# Variants of a nanobody directed at the bacterial signal transduction protein TRAP

Target sequence, TRAP: MSLTVNLYYTGKNGSAKRFIEAMINEGIVARIKAQPGNLKYDYFLSYEDPETVLLIDSWINQEALDKHHASDMMKEIAALRDKYDLHMKMERYKEDNGSHNDDHFLRK

Starting binder sequence, a nanobody (VHH) of 116 residues: QLQLVESGGGLVQAGGSMRLSCAASGTIIDYWMGWHRQAPGKQRELVAKILPSITYYDDSVKGRFTISRDNTKNTVYLQMNSLKVEDTAVYYCAAQFLYFWEIDYWGQGTQVTVSS

Structure prediction before any mutation:
Amino acid sequence: MSLTVNLYYTGKNGSAKRFIEAMINEGIVARIKAQPGNLKYDYFLSYEDPETVLLIDSWINQEALDKHHASDMMKEIAALRDKYDLHMKMERYKEDNGSHNDDHFLRK
Amino acid sequence: QLQLVESGGGLVQAGGSMRLSCAASGTIIDYWMGWHRQAPGKQRELVAKILPSITYYDDSVKGRFTISRDNTKNTVYLQMNSLKVEDTAVYYCAAQFLYFWEIDYWGQGTQVTVSS
Repeated sequence: MSLTVNLYYTGKNGSAKRFIEAMINEGIVARIKAQPGNLKYDYFLSYEDPETVLLIDSWINQEALDKHHASDMMKEIAALRDKYDLHMKMERYKEDNGSHNDDHFLRK
Repeated sequence: QLQLVESGGGLVQAGGSMRLSCAASGTIIDYWMGWHRQAPGKQRELVAKILPSITYYDDSVKGRFTISRDNTKNTVYLQMNSLKVEDTAVYYCAAQFLYFWEIDYWGQGTQVTVSS
């Protein structure tokens, strides 16, 4: 069962956006996306709060996520979070295998 | 703040077994959970640590100790088998938050004494 973690990073004076730029420019995002079992690692900017960014971080299962958290990249990510003085909140989700009633609202 | 309370320590003969428990005051799913120990006159050292699906052990305890977790009870266990006098120490439960480095929480420790 896939897992999704939404990570909200809040900074000051544009620091959250600069954090994203560093994650991309240092090749960390590309390395994460290349890890076995990564399904998504996408950053979004909050329209209503320019100091907050969202990471949608999805993995095929808990084992894949655990291997990511045990990797040396976590030290690099932590150093960047400290450098840009980010506050973080997180939300954890599992895939919903419920009704498909919403399919008729999808455009292809 | 995550609070950690160890239990299960005490006196045991060499070759015996003992199980330590660590109860956390909140959810542990987003933490490296672990056990460290400090023998008299020595530095605190890692014994074992665990994510939901990955475990690590110090070489001195491999094959003898088993770390496990129950995320629904927010509890971590250390099953210690084939105990040696060298395992005598204060054992500490530890938690490190996955998403924010340098957040470390420690229990107050539980004494394990292995007699020959």

## The site

The site on TRAP combines helices and strands. One helical stretch presents Gln62, Glu63, Asp66, Lys67, His69 and Ala70, and further helical surface comes from Met74, Ile77, Ala78, Arg81 and Asp82. The strands contribute the hydrophobic Leu7, Met88 and Met90, together with charged residues such as Glu91 and Arg92. Numbering is sequential along each chain and follows no antibody scheme.

In the starting design, the binder's CDR2 lies around target Asp66. In CDR1, Trp32 rests on target Ala70, while Asp30 touches target Met90 and forms a salt bridge with Arg92. CDR3 places Leu98 against target His69, Tyr99 against Leu7, His69, Met88 and Met90, and Trp101 against Ala78.

All structures and changes in binding described here are computed by a model, and none is measured. Each candidate is made from, and compared with, the best design so far, called the reference.

## CDR2 and the CDR3 edge of the interface

The mutation I54R is made in CDR2, and the predicted outcome is a large decline in binding. Binder Ile54 lies against target Asp66 and Lys67, whereas the arginine variant cannot be placed reliably on TRAP. Arginine could in principle pair with Asp66, but it also brings a positive charge near Lys67 and removes a compact hydrophobic surface, either of which may be costly. The starting design remains the reference.

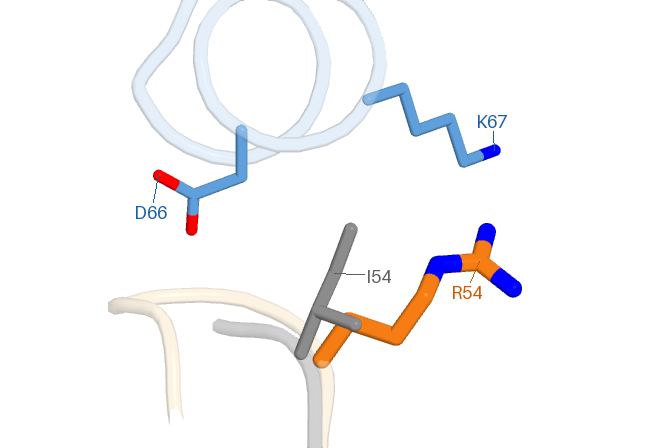
I54R overlaid on the earlier design's pose, with the old side chain in gray, the new one in orange and target Asp66 and Lys67 in blue. Only one of the repeated predictions is pictured each time, with dashes for its possible hydrogen bonds; the text counts only contacts that most of the models share.

Binding is evaluated for S53G+W101G, which is predicted to hurt it severely. In the reference, Ser53 of CDR2 touches target Glu63 and hydrogen-bonds to Asp66 through both backbone and side chain, while Trp101 of CDR3 covers target Ala78. The candidate has no dependable bound arrangement. Glycine removes both side chains and may loosen both loops, but the two effects cannot be separated, and neither mutation is kept.

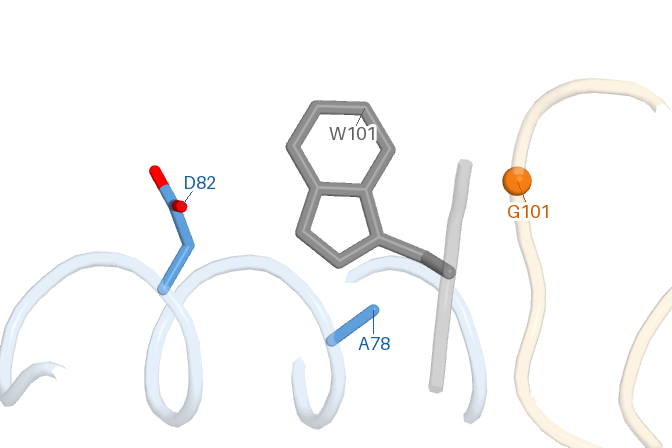
W101G superimposed on the earlier pose, beside target Ala78 and Asp82.

For F100S in CDR3, modelled binding is greatly improved relative to the reference. Binder Phe100 only grazes target Arg81, Leu86 and Met88, and Ser100 only grazes Arg81. The larger changes involve its neighbours in the loop: Phe97 gains contact with target Met90, and Tyr99 leaves target His69 while gaining Met74 and Ile77. A bulky ring that contributes little itself may have kept these neighbours from settling onto hydrophobic surface. This candidate becomes the reference.

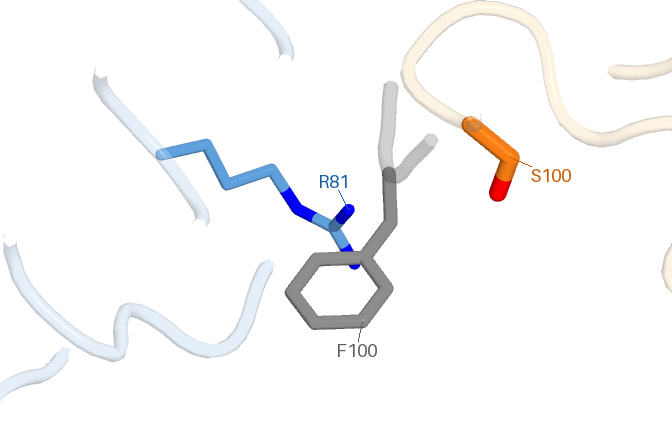
F100S near target Arg81, with the old binder laid onto the new pose.

The pair S53D+W101V sharply weakens predicted affinity for the target. Binder Ser53 still hydrogen-bonds to target Asp66 in the reference, where Trp101 now lies along target Lys75, Ala78 and Ala79 and hydrogen-bonds to Asp82. No reliable complex emerges for the candidate. Aspartate at position 53 would replace a hydrogen-bond donor with a negative charge facing Asp66, a plausible penalty, although the valine may also contribute. The pair is discarded.

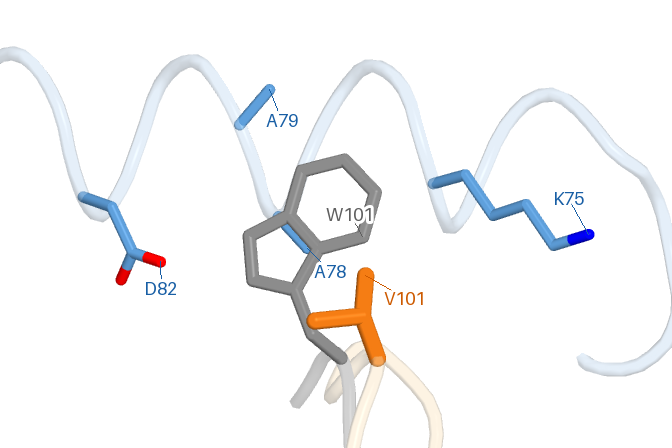
W101V overlaid on the earlier pose, with target Lys75, Ala78, Ala79 and Asp82.

CDR2 receives the mutation P52V, and the outcome is a steep decline in computed binding. Binder Pro52 sits against target Gln62 and Asp66, and with valine the placement of the nanobody becomes uncertain. Since the two residues are similar in size and both nonpolar, the loss may reflect proline's restraint on the backbone, which could hold the adjacent Ser53 in position. Proline is retained.

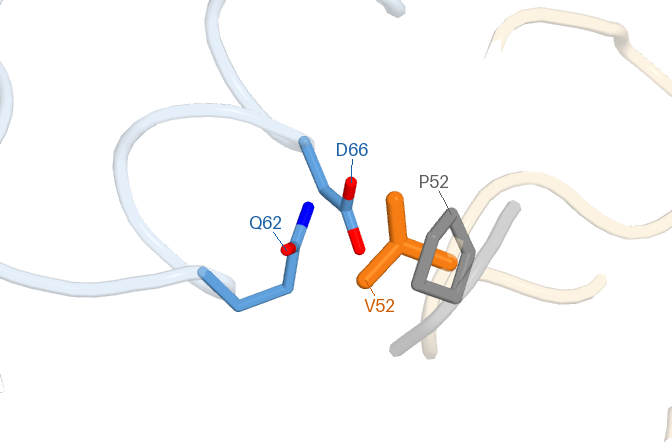
P52V superimposed on the earlier pose, next to target Gln62 and Asp66.

Evaluation of L51F+W101Q indicates that it badly hurts predicted binding. In the reference, Leu51 of CDR2 contacts target Asp66 and His69, and binder Trp101 spans target Lys75, Ala78, Ala79 and Asp82. The candidate yields no trustworthy pose from which to read new contacts. Phenylalanine may crowd the helix, but its effect is confounded with the replacement of tryptophan, and the reference stands.

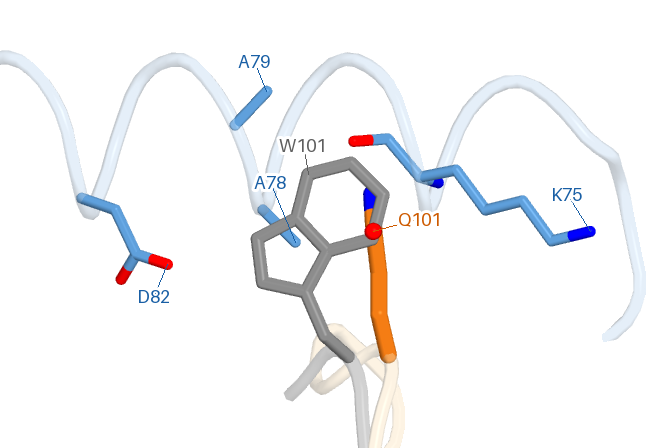
W101Q laid onto the earlier pose, with target Lys75, Ala78, Ala79 and Asp82.

## CDR1 and CDR3 around target Met90 and Ala70

With D30Y in CDR1, predicted binding is improved relative to the reference. Binder Asp30 touches target Met90 but, in this reference, no longer shows its initial salt bridge with Arg92. Tyr30 touches the same methionine. An aromatic ring is generally a better partner for methionine than a carboxylate, which is costly to shield from water, and this may account for the gain. D30Y is carried forward alongside F100S.

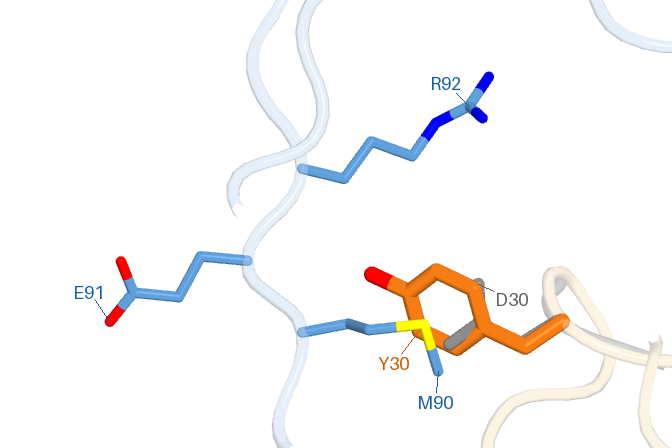
D30Y with target Met90, Glu91 and Arg92.

The CDR3 mutation F97N greatly weakens expected affinity. Binder Phe97 lies against target Arg81, Met88 and Met90, whereas Asn97 makes no persistent contact with TRAP. Binder Pro52 also loses its contact with target Asp66. A short polar amide appears unable to replace a ring on this methionine-rich surface, so Phe97 stays.

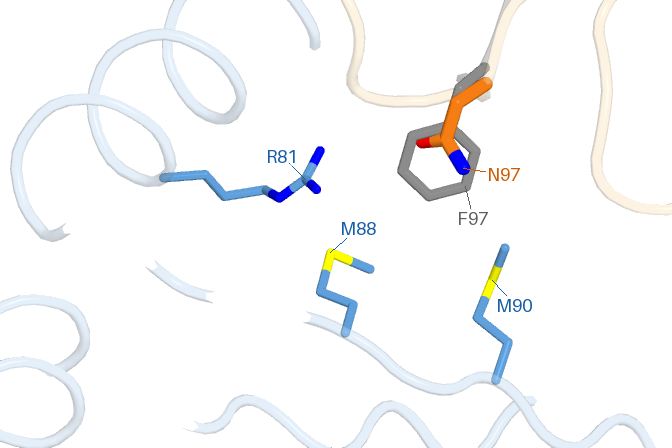
F97N with target Arg81, Met88 and Met90.

The same position is changed by F97W, and the modelled outcome is a large decline in binding. Trp97 reaches target Arg81, Met88 and Met90, just as Phe97 does, so the contacts do not explain the result. The larger indole may simply fit the space less well. The reference is unchanged.

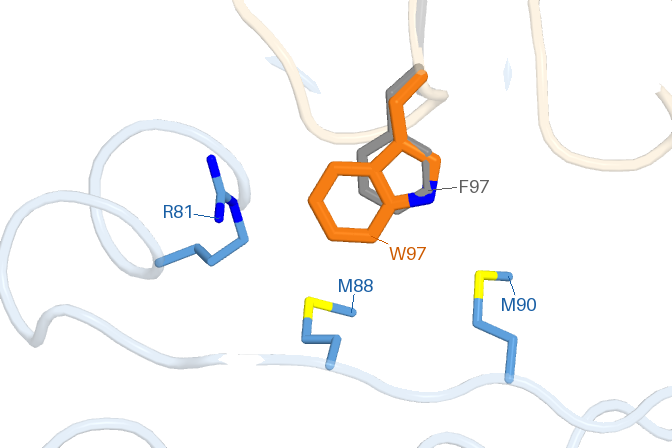
F97W beside target Arg81, Met88 and Met90.

Binding is computed for W32S in CDR1, which hurts it substantially. Binder Trp32 covers target Ala70, while Ser32 has no stable partner. Elsewhere, binder Leu51, Ile54 and Tyr99 lose contact with target His69, Lys67 and Ile77, respectively. In exchange, Ser53 meets target Gln62, Tyr99 meets target His69, and Ile54 forms a backbone hydrogen bond to target Asp66. These shifts suggest that the tryptophan helps seat the other loops as well as covering the alanine, and it is retained.

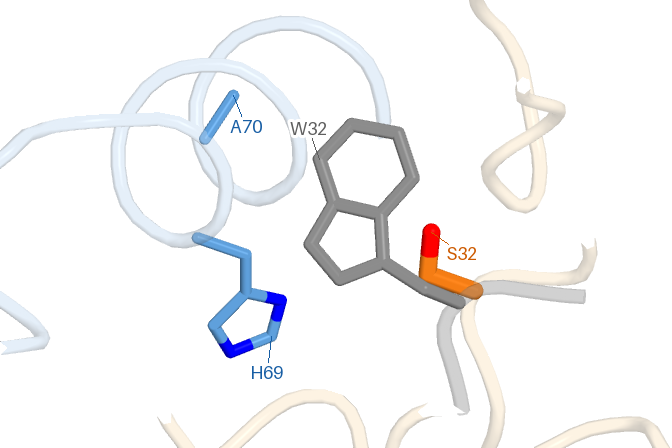
W32S with target His69 and Ala70.

For Y30T in CDR1, predicted binding is much weaker than in the reference. Thr30 still touches target Met90, but binder Phe97 loses its contact with that residue. Threonine, like the original aspartate, is short and polar, and probably covers the methionine less effectively than a ring does. Tyr30 is kept.

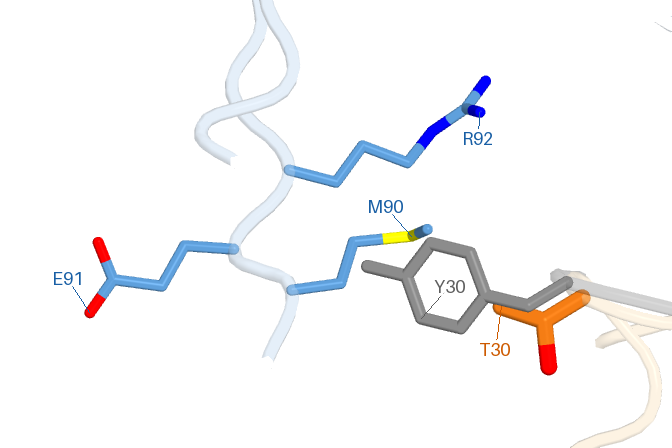
Y30T beside target Met90, Glu91 and Arg92.

## The CDR3 loop and flanking contacts

The combination I54F+L98G strongly weakens modelled affinity. In the reference, Ile54 of CDR2 rests on target Asp66 and Lys67, and Leu98 of CDR3 on target His69. The candidate's binding geometry is too uncertain to assign contacts. A ring may be too large at position 54, glycine may leave position 98 too bare or flexible, or both may apply. Neither mutation is adopted.

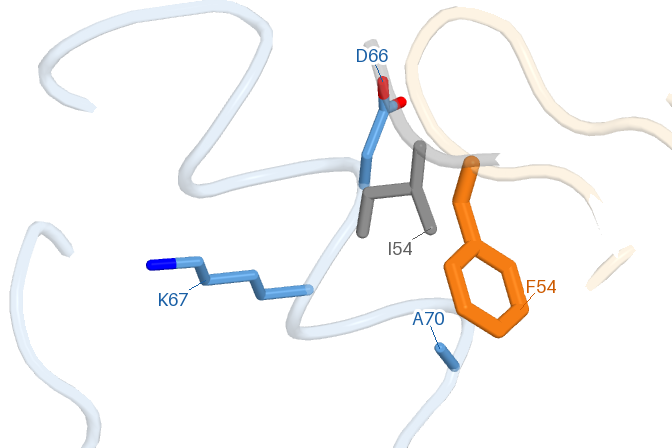
I54F with target Asp66, Lys67 and Ala70.

The mutation Y99R is introduced in CDR3, with a large decline in binding as the predicted outcome. Binder Tyr99 nestles among target Leu7, Met74, Ile77 and Met88, linking the strand and helix portions of the site. The arginine variant has no convincing docked position. Placing a charge among these nonpolar side chains is likely to be unfavourable, and tyrosine stays.

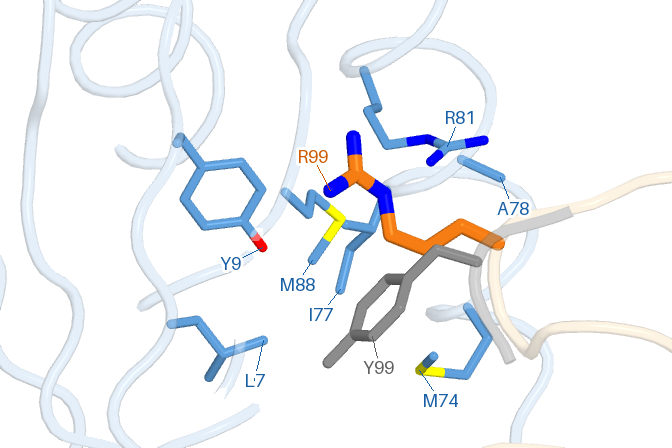
Y99R overlaid on the earlier pose, among target Leu7, Tyr9, Met74, Ile77, Ala78, Arg81 and Met88.

When Y30K+S100L is evaluated, it hurts predicted binding severely. In the reference, binder Tyr30 covers target Met90 and Ser100 only brushes target Ala78 and Arg81. The candidate cannot be positioned with confidence. Lysine removes the ring from the methionine, while leucine returns bulk to position 100. Either could be harmful in light of the single mutations at these positions, and the pair is not kept.

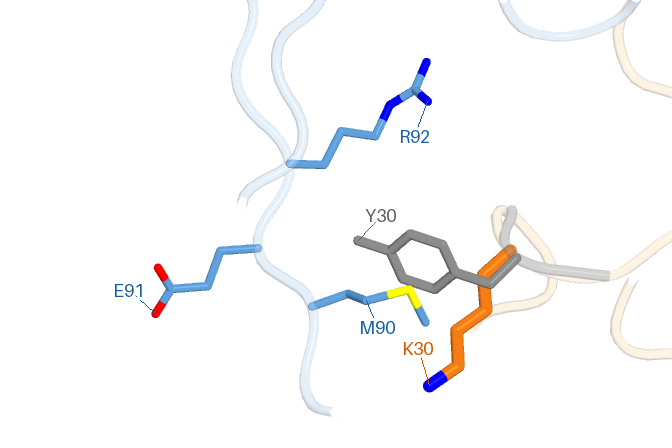
Y30K superimposed on the earlier pose, with target Met90, Glu91 and Arg92.

With L98V+W101S, both in CDR3, computed binding is improved relative to the reference. Val98 preserves the leucine's contact with target His69 and adds Met74. Ser101 gives up the tryptophan's contacts with target Lys75 and Ala79 but still hydrogen-bonds to Asp82. Neither mutation can be credited alone, although the result suggests that a large ring at position 101 is dispensable, at least alongside Val98. Both enter the reference.

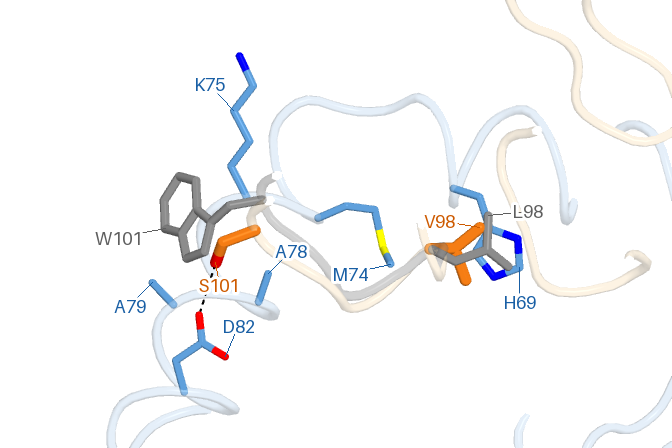
L98V+W101S with target His69, Met74, Lys75, Ala78, Ala79 and Asp82.

The CDR3 mutation S100I weakens predicted affinity for the target. Like serine, Ile100 makes only glancing contact with target Ala78 and Arg81, and binder Phe97 loses its contact with Arg81. The branched side chain seems to disturb the loop without adding useful packing of its own. Ser100 is retained.

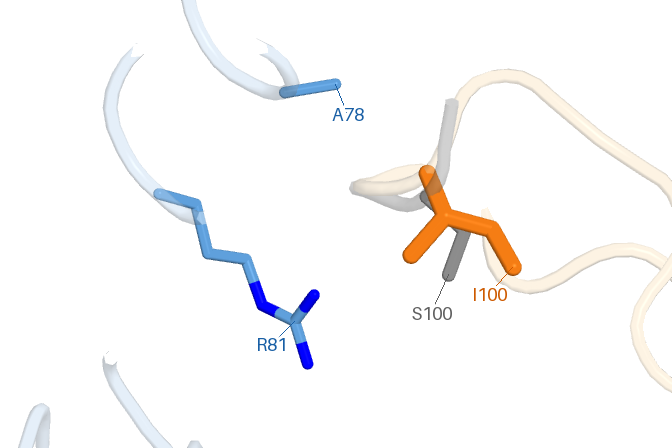
S100I with target Ala78 and Arg81.

The binder is altered by S100W, and the expected outcome is a large decline in binding. Where serine skims target Ala78 and Arg81, tryptophan skims Ala78 and Asp82. Binder Phe97, Val98 and Tyr99 lose target Arg81, Met74 and Ile77, respectively, although Tyr99 gains target His69 and Met90 and binder Tyr30 gains target Arg92. Tyr99 thus returns partway to the contacts it makes alongside Phe100, supporting the inference that bulk here displaces CDR3. The reference stands.

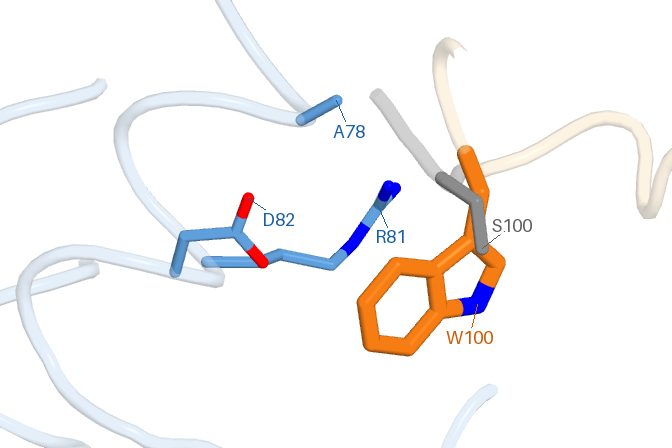
S100W with target Ala78, Arg81 and Asp82.

## The assembled interface

The best design of the series carries D30Y+L98V+F100S+W101S. It is predicted to bind far better than the starting design, and its interface is modelled with confidence.

Final binder sequence: QLQLVESGGGLVQAGGSMRLSCAASGTIIYYWMGWHRQAPGKQRELVAKILPSITYYDDSVKGRFTISRDNTKNTVYLQMNSLKVEDTAVYYCAAQFVYSSEIDYWGQGTQVTVSS

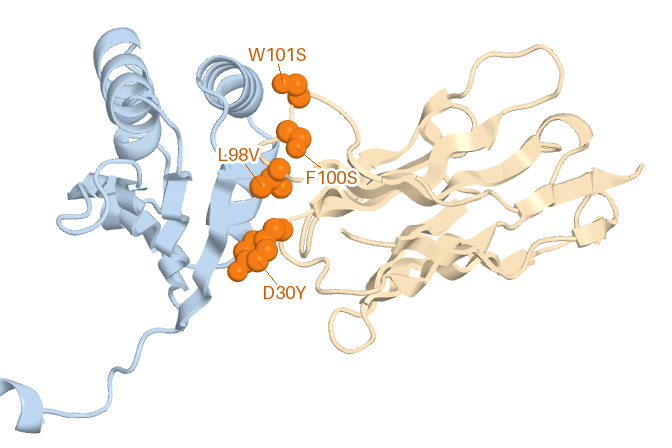
The whole final complex, with TRAP in pale blue, the nanobody in pale orange and the side chains that differ from the start as orange spheres.

The predictions favour aromatic rings on the hydrophobic part of TRAP: binder Tyr99 among target Leu7, Met74, Ile77 and Met88, binder Phe97 across target Arg81, Met88 and Met90, and binder Tyr30 on target Met90. Within CDR3, they favour a small serine at position 100 and, as a pair, Val98 against target His69 and Met74 with Ser101 hydrogen-bonded to target Asp82. They also favour keeping binder Trp32 over target Ala70, and the CDR2 run of Leu51, Pro52, Ser53 and Ile54, which surrounds target Asp66 with compact nonpolar side chains and hydrogen bonds. Support for Leu51 and Ser53 comes only from their contacts and from paired mutations.

The same predictions argue against arginine at binder positions 54 and 99, valine in place of Pro52, short polar residues at positions 30, 32 and 97, and a larger ring at position 97. They consistently disfavour bulk at position 100, where a side chain gains little from the target and appears to unseat the neighbours that carry the interface.